Client: My target is an intracellular proteinase inhibitor BsuPI domain-containing protein from Actinomycetota, with this sequence: MSGQPPDEVPSASGVEAFDGFDLQVMTDRTVYAPTQTVRISVTAANQGPRFVEHHYPGWQRYILSVRDERHREVAIDELDRTASTMAVDRWLPGQIAIWPSYWSQHRGPLVPAWSDEPPGPRAEPGRYRIRVDWLGREPGSRMRLAEAWSPFFELT

The starting design is a minibinder of 68 residues: MKLPLSIWIIKLNDKELRATFYTKNKKGQIFSKAYIITPKTTLADLEKIQDEFIELAKNDPEFKKYLN

Where does it sit on the target?

Consultant: Its first strand pairs with a target strand, through backbone hydrogen bonds from binder I7 to target I98 and from binder I9 to target I96. Nearby, the target offers the rings of W91, W99, P100 and Y102, and the charged R39. All structures and effects on binding discussed here are computed from predicted models of the interface, and none is measured.

Client: The first step is L5V. Binder L5 sits in a loop and rests on target P100. What does the replacement do?

Consultant: It ranks better and becomes the reference, the design on which further replacements are made and judged. V5 still rests on P100, so the contacts do not explain the gain. The shorter branched side chain may simply fit the loop more easily.

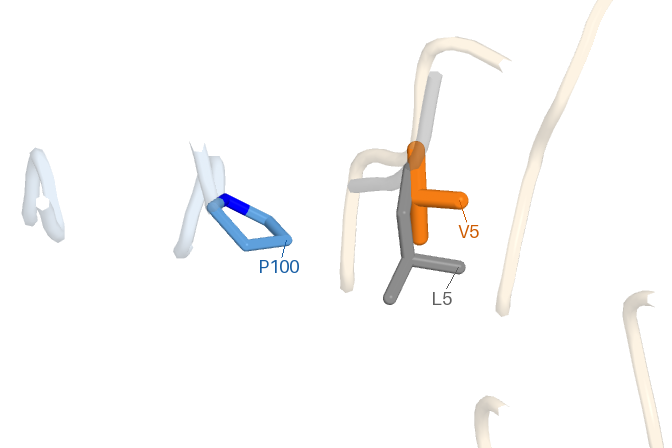
L5V beside target P100, with the old side chain in gray, the new one in orange and target residues in blue. The close-ups each come from a single predicted structure, whose polar contacts are dashed; only those that persist from model to model count as bonds in the text.

Client: What about K2M+W8F? Binder K2, in a loop, touches target Y102, while W8, on the first strand, lies against target D89, W91, A97 and W99.

Consultant: That is a large predicted loss, and the reference stays. The model cannot place the variant reliably, so there are no new contacts to interpret. A charge is removed and a ring shrinks, and this step alone cannot divide the blame.

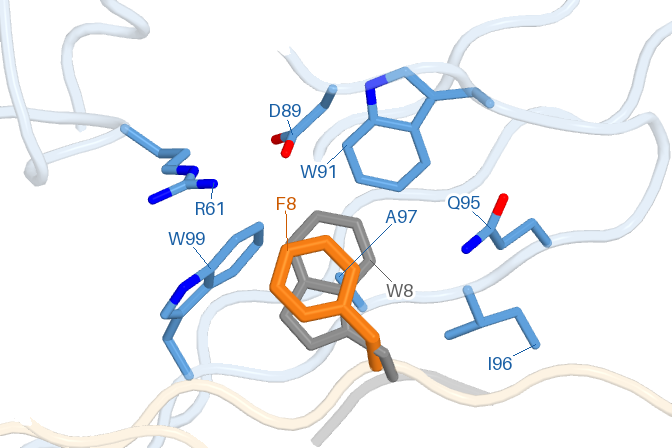
The W8F part of the pair, near target D89, W91, A97 and W99.

Client: And I7W? Binder I7 is the strand residue whose backbone bonds to target I98.

Consultant: By the model, this variant is far less likely to bind, and it is dropped. No dependable pose emerges. Isoleucine favors strand geometry, and a bulky indole may not fit where the two backbones must come together.

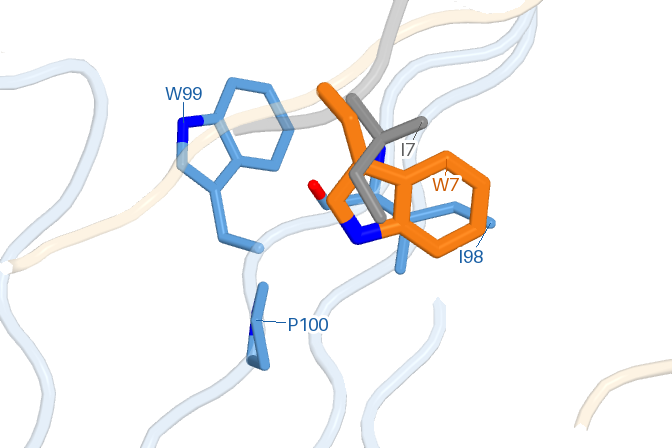
I7W laid onto the earlier design's pose, with target I98, W99 and P100.

Client: How does W8F fare alone, given that tryptophan's contacts with target D89, W91, A97 and W99?

Consultant: It ranks worse, so W8 stays. The placement is again uncertain. Phenylalanine is aromatic too, but probably too small to cover the same patch. The loss is milder than with K2M+W8F, which suggests that K2M adds harm of its own in that pair.

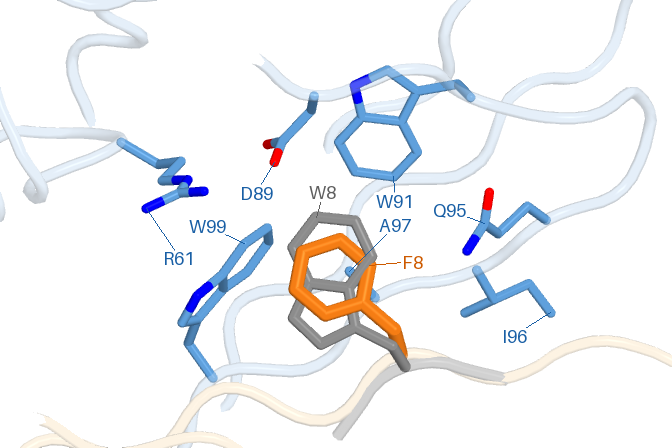
W8F among target residues including D89, W91, A97 and W99.

Client: E47W is on the binder's first helix, where E47 forms a salt bridge with target R39. What happens?

Consultant: The replacement is expected to enhance affinity, and it joins L5V in the reference. W47 leans on target D28, and binder D51 takes over the salt bridge with R39. Binder I9 also gains packing against target I96, and binder Q50 against target P100. The likely benefit is a broad new packing surface, while R39 still has an acidic partner.

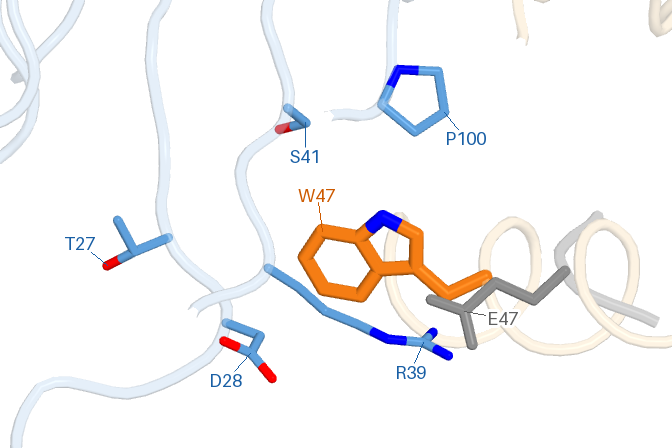
E47W with target D28, R39, S41 and P100.

Client: Next is S6D+L67R. Binder S6, on the first strand, touches target W99. L67 is in a loop and makes no lasting contact with the target.

Consultant: The pair gives a predicted loss and is not kept. D6 stays against W99 and adds a hydrogen bond to it, while R67 finds no regular partner. Partly burying a charge could cost more than that bond returns, or losing the leucine could unsettle the binder's fold. The two effects are not separated.

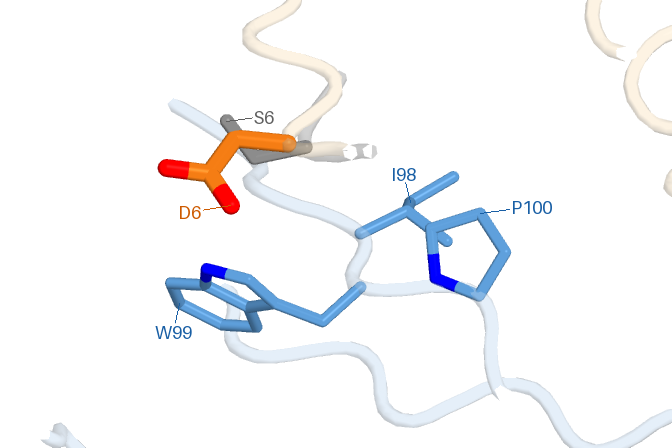
S6D beside target I98, W99 and P100.

Client: What of I7T? In the reference, binder I7 both bonds to the backbone of target I98 and packs against that residue.

Consultant: It is expected to reduce affinity, so I7 remains. T7 keeps the backbone bond but loses the packing, and binder W8 loses touch with target W99. Threonine is branched like isoleucine, but smaller and more polar. Together with I7W, this suggests a need for a medium-sized hydrophobic side chain.

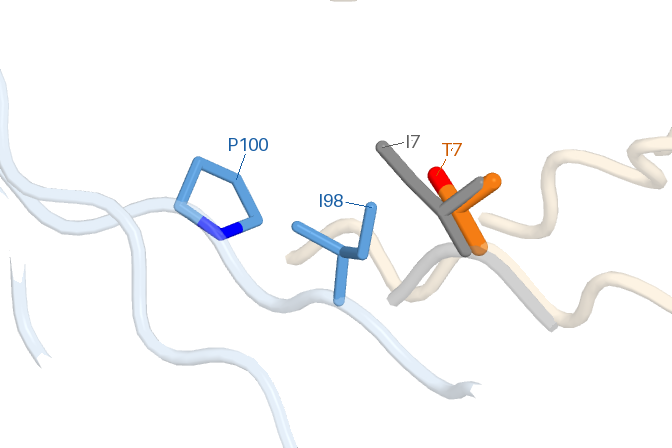
I7T next to target I98 and P100.

Client: Then W47E+Q50F, both on the helix. Binder W47 leans on target D28, and Q50 touches target P100 and hydrogen-bonds to target Y102.

Consultant: This ranks worse, leaving the reference as it is. The binder shifts, E47 has no stable partner, and F50 touches P100 but cannot make the hydrogen bond. Binder I7 and I9 lose their packing, and D51 its salt bridge. Undoing the favorable E47W plausibly contributes, although the phenylalanine may share the responsibility.

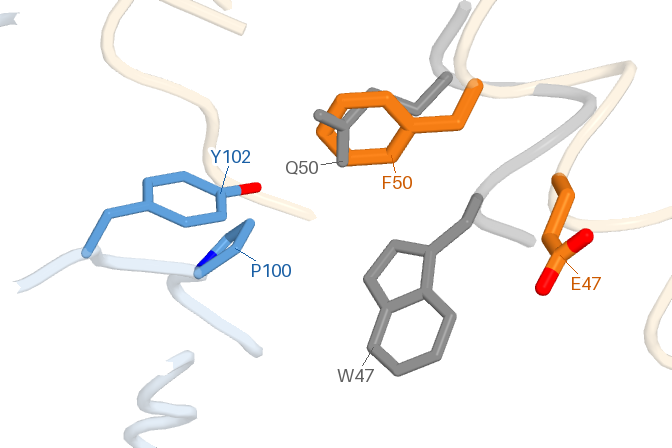
W47E+Q50F near target P100 and Y102, with the old binder laid onto the new pose.

Client: How about K24R+Q50N? Binder K24, on the second strand, only grazes target W59. Q50 has its contacts with target P100 and Y102.

Consultant: Here there is a large predicted gain, and both replacements enter the reference. R24 makes no persistent contact, while N50 keeps the P100 packing and the Y102 hydrogen bond. Binder W47 leaves target D28 and now lies against target R39, I40, P100 and Y102. One reading is that the shorter amide leaves the indole room to settle, but neither replacement is tested alone.

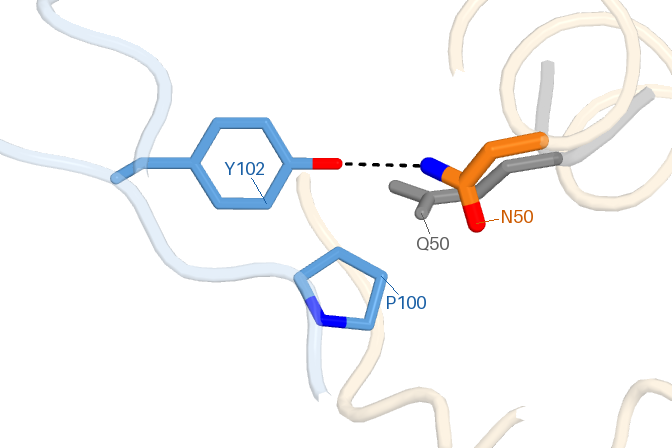
Q50N with target P100 and Y102.

Client: With binder W47 now against target R39, I40, P100 and Y102, what does W47Q do?

Consultant: It ranks far worse and is set aside. Q47 reaches only R39, and binder N50 loses its packing on P100. A narrow, polar side chain apparently cannot stand in for the broad face of the indole.

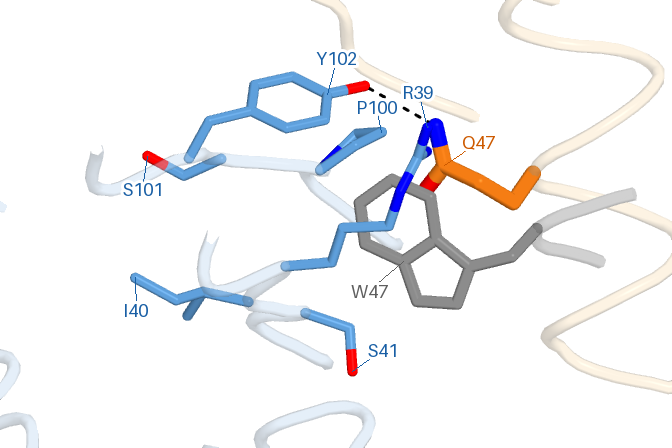
W47Q amid target R39, I40, P100 and Y102.

Client: Back on the first strand, S6A changes the serine that touches target W99. Does that matter?

Consultant: The predicted affinity is essentially unchanged, and the reference keeps S6. A6 touches W99 as well, so the serine hydroxyl seems dispensable, and either small side chain serves.

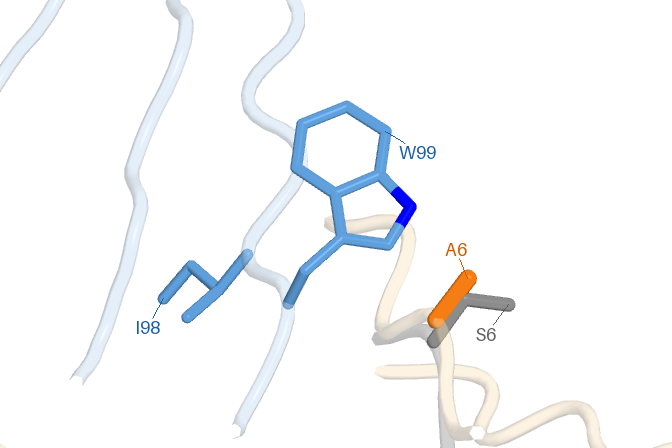
S6A beside target I98 and W99.

Client: W47Y puts a different aromatic ring where the tryptophan meets target R39, I40, P100 and Y102. How does it compare?

Consultant: The model makes it less likely to bind, so it is not adopted. Y47 lies against R39 and hydrogen-bonds to the backbone of target I40 and S41, but no longer packs against P100 or Y102. The new polar bonds seem not to repay the lost nonpolar contact.

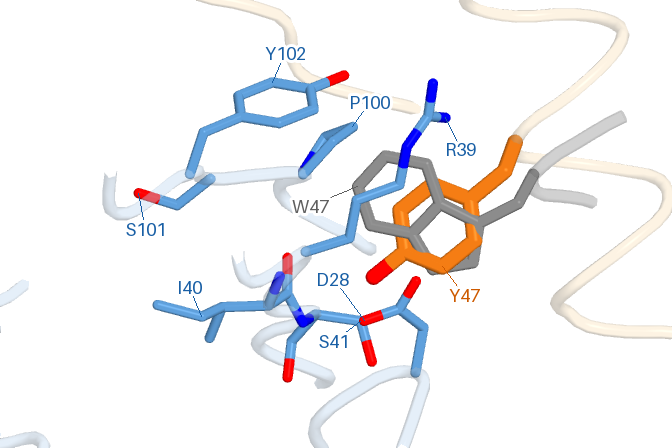
W47Y with target R39, I40, S41, P100 and Y102.

Client: And W47V, with a branched aliphatic side chain facing that same target patch?

Consultant: Affinity is expected to fall sharply, and W47 stays. V47 holds no consistent contact with the target. The strand suffers too: binder I7 loses its packing on target P100, and binder I9 on target I96 and I98. Valine is probably too short to reach across, so hydrophobic character alone does not suffice.

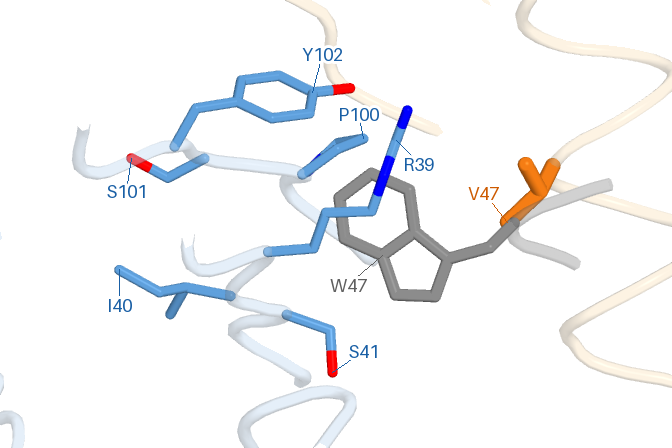
W47V facing target R39, I40, P100 and Y102.

Client: W47M swaps the indole on that patch for a long, flexible side chain. What is the result?

Consultant: A predicted loss, with no change of reference. M47 touches only target P100. Binder L43 picks up target S41, but binder N50 comes away from P100. Methionine appears to have the reach but lack the breadth to span from R39 to Y102.

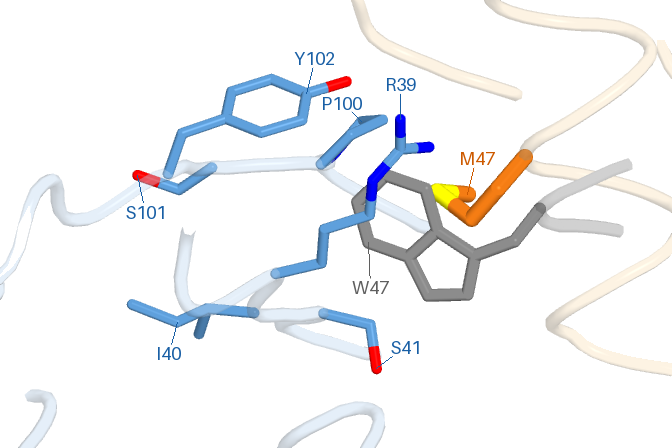
W47M near target R39, S41, P100 and Y102.

Client: What about M1L+I10Y? In the reference, neither binder M1, in the opening loop, nor I10, on the first strand, is in regular contact with the target.

Consultant: The variant ranks about level with the reference and is not carried forward. L1 rests on target A113 and W114, and Y10 packs against target Q95 and hydrogen-bonds to it. These contacts bring no evident benefit, perhaps because they lie at the rim of the interface, where water competes.

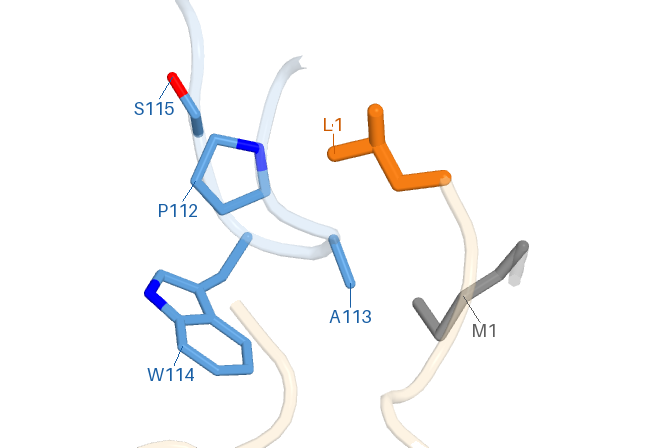
M1L beside target P112, A113, W114 and S115.

Client: And V5L+I9Q? Binder V5 rests on target P100. I9 bonds to the backbone of target I96 and packs against target I96 and I98.

Consultant: This pair is much less likely to bind, by the model, and is discarded. The pose moves: L5 meets target S101 and Y102, and Q9 only brushes target Q95, I96 and A97. The backbone bond to target I98 passes from binder I7 to W8, suggesting that the strand slips out of register. Binder S6 and I7 also lose their packing on target W99 and I98, respectively. A polar residue facing isoleucines is a plausible cause, but V5L also reverses an earlier gain.

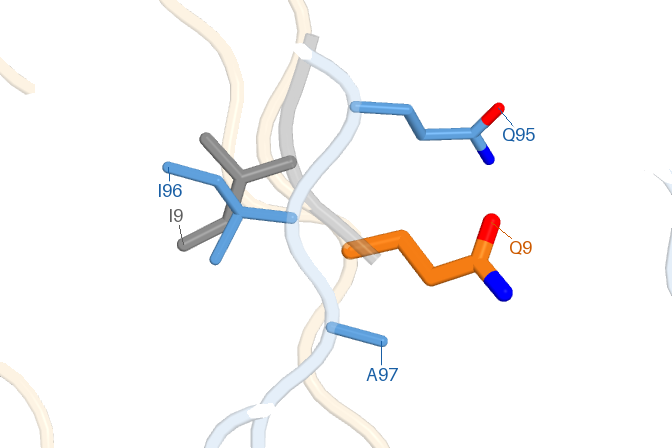
I9Q near target Q95, I96 and A97, with the old binder laid onto the new pose.

Client: Which design comes out best overall?

Consultant: The one carrying L5V+K24R+E47W+Q50N. It ranks far better than the start, and its interface is predicted with confidence. Its sequence is: MKLPVSIWIIKLNDKELRATFYTRNKKGQIFSKAYIITPKTTLADLWKINDEFIELAKNDPEFKKYLN

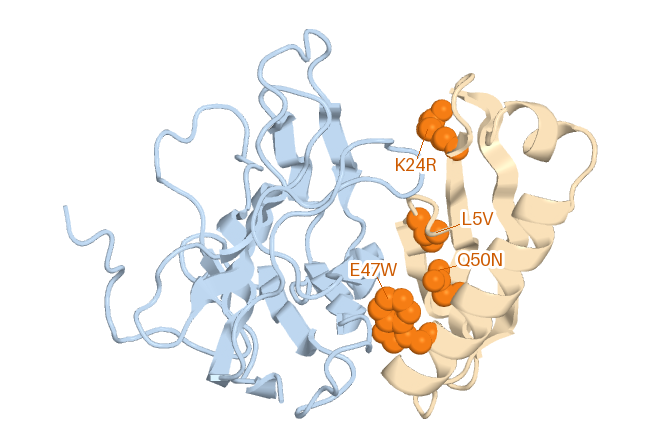
The whole final complex, with the target in pale blue, the binder in pale orange and the side chains that differ from the start as orange spheres.

Client: So what does this target want from a binder?

Consultant: The predictions favor a paired strand supported by a helix. On the binder's strand, they favor isoleucines at 7 and 9, bonded to and packed against target I98 and I96, with tryptophan at 8 covering target D89, W91, Q95 and A97. Serine or alanine suits position 6 beside target W99, and valine is preferred to leucine at 5, against target P100.

On the helix, they favor tryptophan at 47, spanning target R39, I40, P100 and Y102. The best design surrounds it with L43 on target M26, a short amide at 50 bonding to Y102, and an acid at 51 paired with R39, though none of these is tested alone.

They argue against a bulky or polar residue at 7, a smaller ring at 8, and any of the smaller side chains tried at 47. Aspartate at 6, phenylalanine at 50 and glutamine at 9 are suspect, but appear only in paired replacements. Across these steps, preserving the central nonpolar packing counts for more in the predictions than adding hydrogen bonds or contacts at the rim.